Client: The target is a YdhG-like domain-containing protein from Actinomycetes. Its site mixes acidic, basic and aromatic side chains, so an antibody must repay the cost of taking water away from any charge it covers.

The target sequence is: MGDVDKILEKGGALTRQVHELLLELFPDAVLTADDENIGYGTTTGYKGLKFTVAPFSGYVRLGIAGGAALDDPANLMQGTGKVHRHLKVRSAGQLADPALRDLLAAALE

The starting Fv is: VH: QVQLQQWGAGLLKPSETLSLTCAVYGGSFSGYLWSWIRQPPGKGLEWIGEIDQSGSTNYNPSLKSRVTMSVDTSKNQFSLKVSSVTAADTAVYFCARFDLIYDRMDVWGKGTTVTVSS VL: QSVLTQPPSASGTPGQRVSISCSGSSSLGGLPGVWWYQQLPGTAPKLLIFDFDQRPSGVPDRFSGSKSGTSASLAISGLRSEDEADYYCAALDPSIDARVFGTGTKVTVL

Consultant: Every structure and outcome here is computed, and none rests on a binding measurement. H: and L: mark the antibody's heavy and light chains, each numbered sequentially, while target residues have no prefix.

Client: What happens with Y to D at position H:102, in CDR-H3, plus F to W at framework position L:50?

Consultant: That candidate is predicted to bind worse than the start, which remains the incumbent, our best design so far. Neither has a reliable placement on the target, so contacts cannot explain the loss.

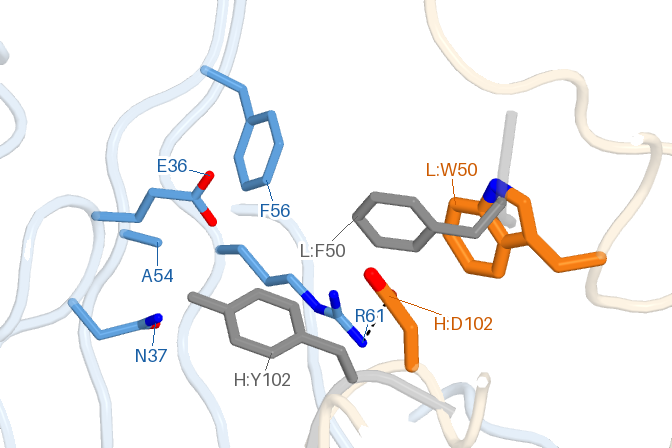
Y to D at H:102 and F to W at L:50, with old side chains gray, new ones orange, and target E36, N37, F56 and R61 blue. Dashes in these pictures mark polar contacts in a single prediction; only those that persist from model to model count as bonds in the text.

Client: And I to T at position H:101, also in CDR-H3?

Consultant: It is expected to reduce affinity. Threonine is smaller and more polar, so lost hydrophobic surface may matter, but the binding mode is too uncertain to tell.

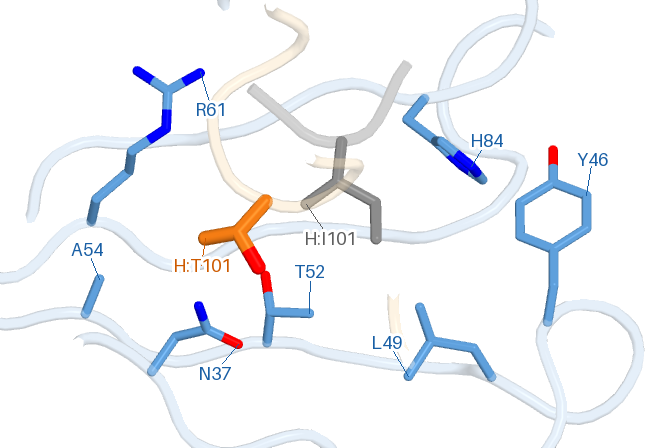
I to T at H:101, with target Y46, L49 and T52.

Client: What about D to Q at position H:103 with G to H at position L:33?

Consultant: The pair is predicted to be harmful. CDR-H3 loses a charge and CDR-L1 gains bulk, but without a dependable structure I cannot blame either.

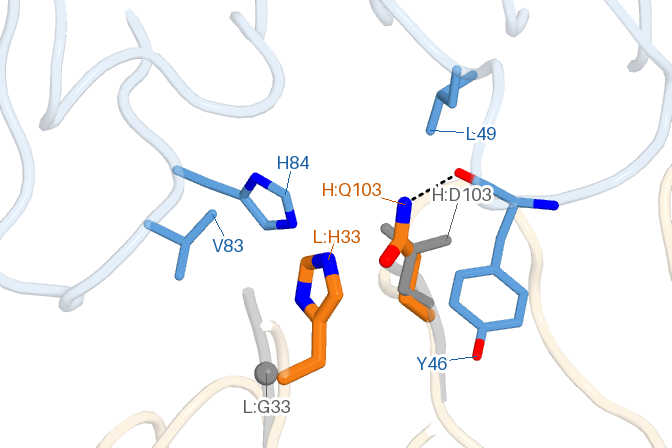
D to Q at H:103 and G to H at L:33, the old binder overlaid on the new pose, with target Y46, L49, V83 and H84.

Client: Take G to R at position H:31 with R to W at position L:55.

Consultant: Predicted affinity is about the same, so the start stays. These CDR-H1 and CDR-L2 changes leave the antibody's placement unresolved.

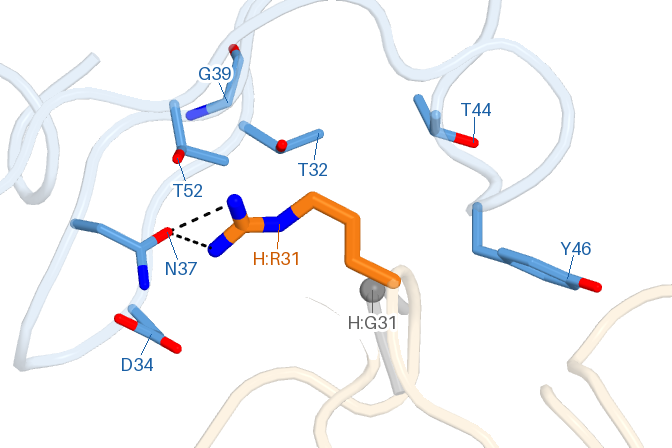
G to R at H:31, the old binder overlaid on the new pose, with target D34, N37 and Y46.

Client: How does D to T at position L:51 fare?

Consultant: It is predicted to bind more weakly. A CDR-L2 carboxylate gives way to a neutral side chain that branches near the backbone, though no trustworthy contacts show which difference matters.

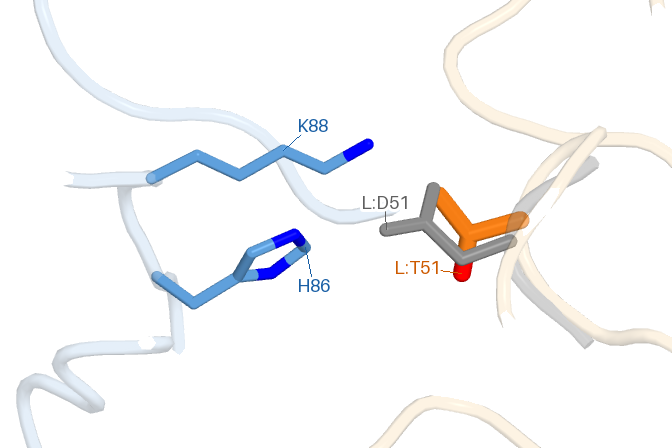
D to T at L:51, with target H86 and K88.

Client: What of Y to R at position H:102 with Q to D at position L:54?

Consultant: This candidate is predicted to bind better and becomes the incumbent. A defined interface now emerges. H:R102 forms a salt bridge with D34 and rests against N37, both in a target loop. In CDR-L2, L:D54 lies against F56 and Y59, hydrogen-bonds to Y59, and pairs with R61 and K88 on the target's strands. Each new charge meets its opposite, so either or both may contribute.

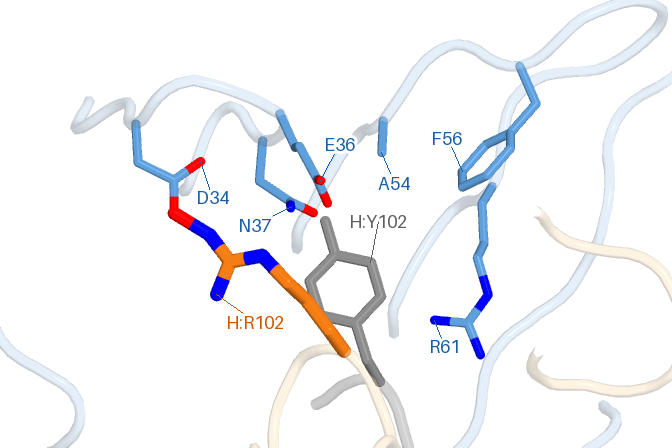
Y to R at H:102, with target D34, E36 and N37.

Client: On that incumbent, what does D to N at position L:51 do?

Consultant: It is predicted to be harmless, with no gain, and is not kept. The aspartate has salt bridges to R61 and K88 and a hydrogen bond to H86, whereas asparagine simply sits against H86. A new hydrogen bond from H:D103 to T80 may compensate, as may the lower cost of burying a neutral group.

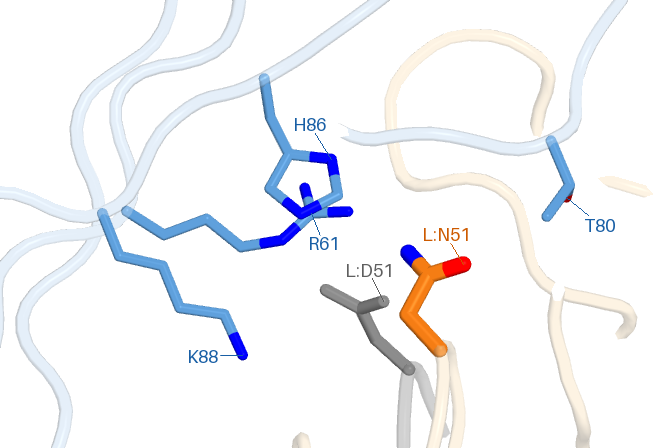
D to N at L:51, with target R61, T80, H86 and K88.

Client: Suppose D to N at position L:51 comes with R to T at position H:102.

Consultant: Then the design is predicted to bind far worse, and its placement becomes uncertain. Since the asparagine alone is tolerated, suspicion falls on threonine, which is short, uncharged and unable to replace the salt bridge to D34.

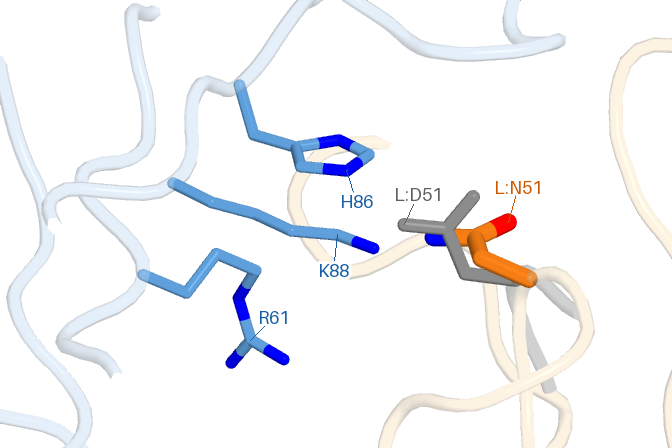
D to N at L:51, with target R61, H86 and K88.

Client: How about R to Y at position H:104 with F to M at position L:50?

Consultant: Together they are expected to reduce affinity sharply. In the incumbent, H:R104 in CDR-H3 pairs with E36, and L:F50 leans on F56. The candidate has no reliable pose, and losing either the charge or the aromatic ring could be responsible.

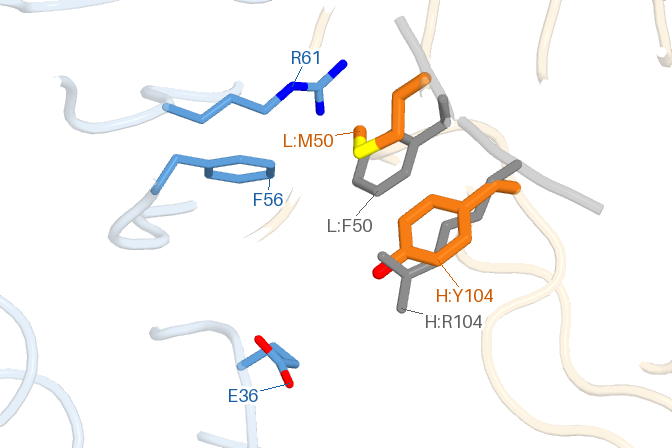
F to M at L:50 and R to Y at H:104, with target E36, F56 and R61.

Client: And R to H at position H:104 alone?

Consultant: That is predicted to be very harmful, again leaving the binding mode unclear. Histidine is shorter and mostly neutral, which suggests that E36 needs a positive partner with reach. Tyrosine would not supply one either.

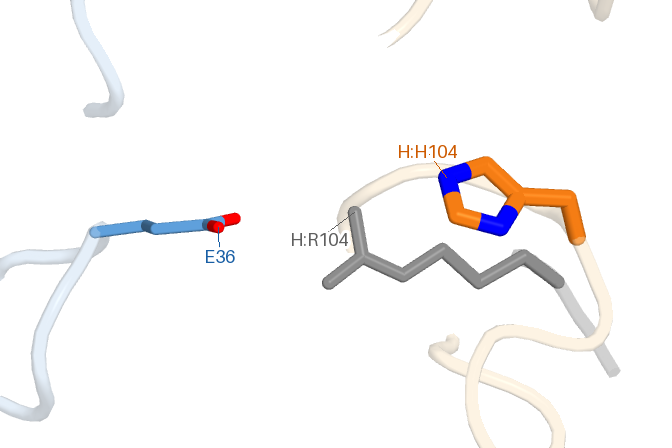
R to H at H:104, with target E36.

Client: What follows from D to P at position L:54?

Consultant: The candidate is predicted to bind far more tightly and takes over as incumbent. Proline keeps the contact with F56 but gives up those with Y59, R61 and K88, and H:I101 no longer touches T52. In return, H:R102 gains a salt bridge to D35, H:D103 gains one to R61, and L:D53 hydrogen-bonds to Y59. A rigid, nonpolar ring may suit F56 better, while easing charge crowding beside L:D51 and L:D53.

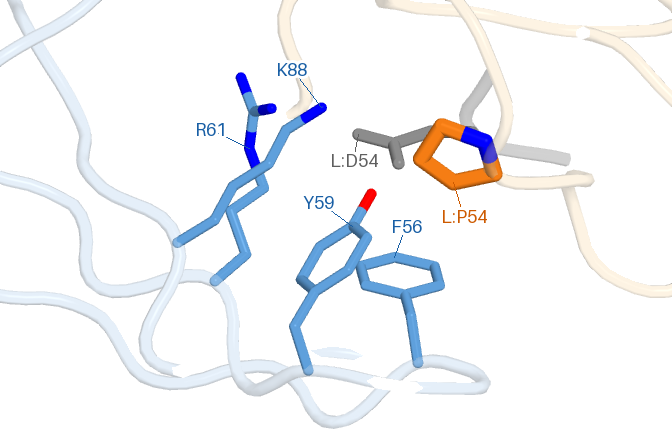
D to P at L:54, with target F56, Y59, R61 and K88.

Client: Consider R to H at position H:102 with D to E at position L:97.

Consultant: Much weaker binding is predicted, with no dependable pose. The incumbent's H:R102 bridges D34 and D35, while L:D97 in CDR-L3 pairs with K82. Glutamate retains its charge, making the lost arginine the likelier cause, but the changes are not separated.

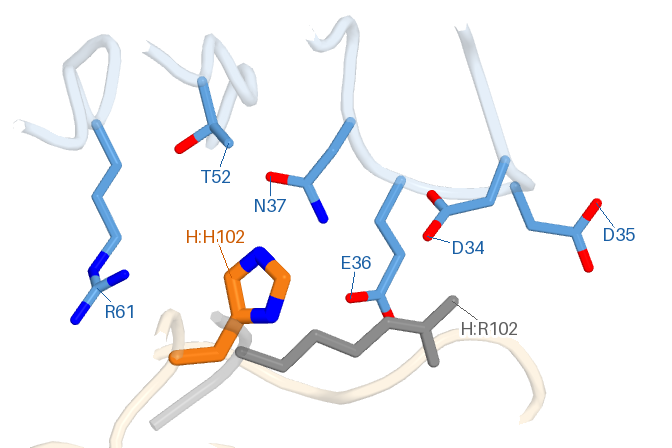
R to H at H:102, with target D34, D35, E36 and N37.

Client: What about L to N at position L:28 with P to D at position L:54?

Consultant: This pair is expected to reduce affinity greatly. Position L:28, in CDR-L1, has no lasting target contact either way. L:D54 recovers its earlier contacts, but the three interactions that accompany proline disappear. That mirrors the single change at L:54 and points to the loss of proline.

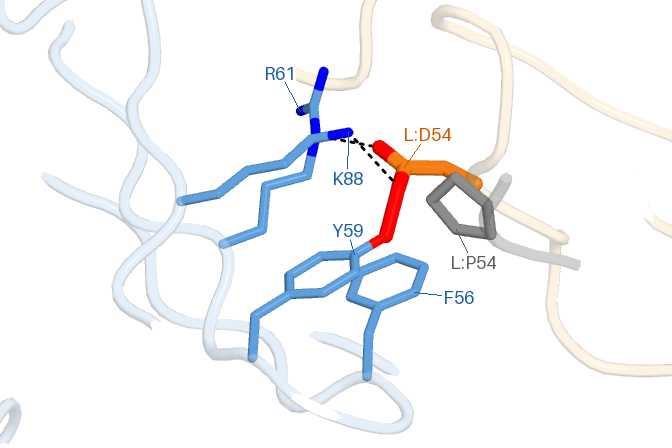
P to D at L:54, with target F56, Y59, R61 and K88.

Client: And D to S at position L:51 with D to G at position L:97?

Consultant: The candidate is predicted to bind worse. L:D51 has salt bridges to R61 and K88, a hydrogen bond to H86 and a backbone hydrogen bond with K88, whereas serine only grazes H86 and K88. Glycine loses the salt bridge to K82. Both changes remove partners for basic residues, and their shares are unknown.

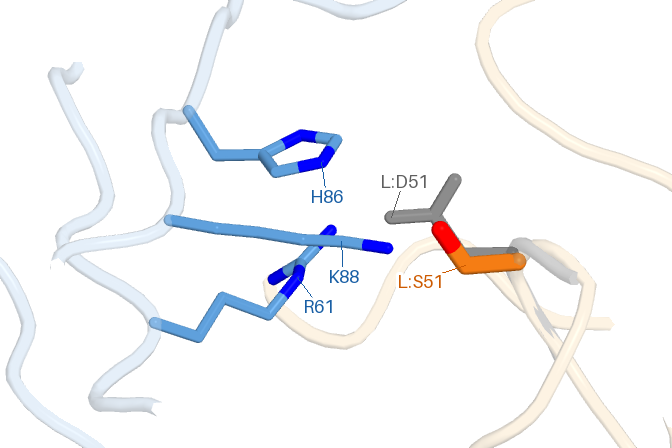
D to S at L:51, with target R61, H86 and K88.

Client: How does S to E at position H:30 fare with G to R at position H:31?

Consultant: The pair is expected to enhance affinity, and both are kept. The small CDR-H1 residues only brush Y46, on a target helix, while their longer replacements settle against it. Neither forms a salt bridge with the target, so added packing is a plausible reason, though neither earns the credit alone.

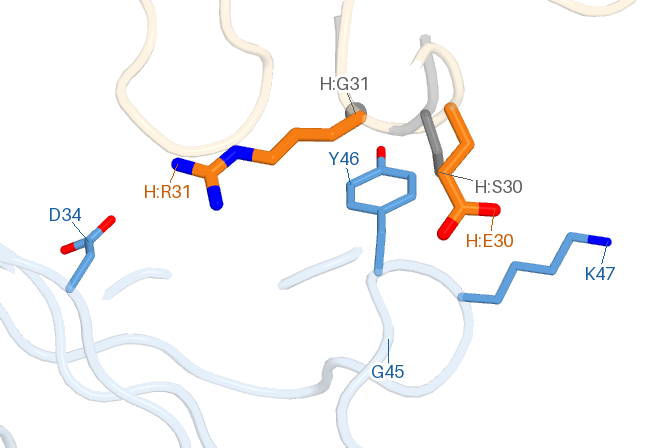
S to E at H:30 and G to R at H:31, with target D34, G45, Y46 and K47.

Client: Which design is best overall?

Consultant: This last incumbent, which is predicted to bind far better than the start and has a confidently modelled interface. It carries forward H:E30, H:R31, H:R102 and L:P54.

Its sequence is: VH: QVQLQQWGAGLLKPSETLSLTCAVYGGSFERYLWSWIRQPPGKGLEWIGEIDQSGSTNYNPSLKSRVTMSVDTSKNQFSLKVSSVTAADTAVYFCARFDLIRDRMDVWGKGTTVTVSS VL: QSVLTQPPSASGTPGQRVSISCSGSSSLGGLPGVWWYQQLPGTAPKLLIFDFDPRPSGVPDRFSGSKSGTSASLAISGLRSEDEADYYCAALDPSIDARVFGTGTKVTVL

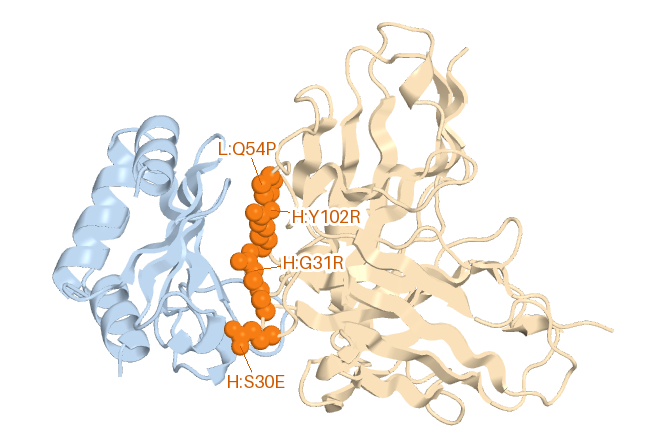
The final complex, with the target pale blue, the binder pale orange and side chains that differ from the start as orange spheres.

Client: So what does this target want from a binder?

Consultant: The predictions favor arginines at H:102 and H:104, facing the acidic loop of D34, D35 and E36. The basic R61, K88 and K82 are met by aspartates at H:103, L:51, L:53 and L:97. At L:51, shape may count for more than charge, since asparagine is tolerated while candidates with threonine or serine fare worse.

For packing, they favor proline at L:54 against F56 and long side chains at H:30 and H:31 against Y46. H:I101 covers Y46 and L49, and L:F50 meets F56 and R61. L:P32 and L:L92 touch T80, though no candidate varies them.

Avoid shorter or neutral replacements for the CDR-H3 arginines, a small polar residue at H:101, and aspartate in place of L:P54, where extra local salt bridges come with weaker predicted binding overall.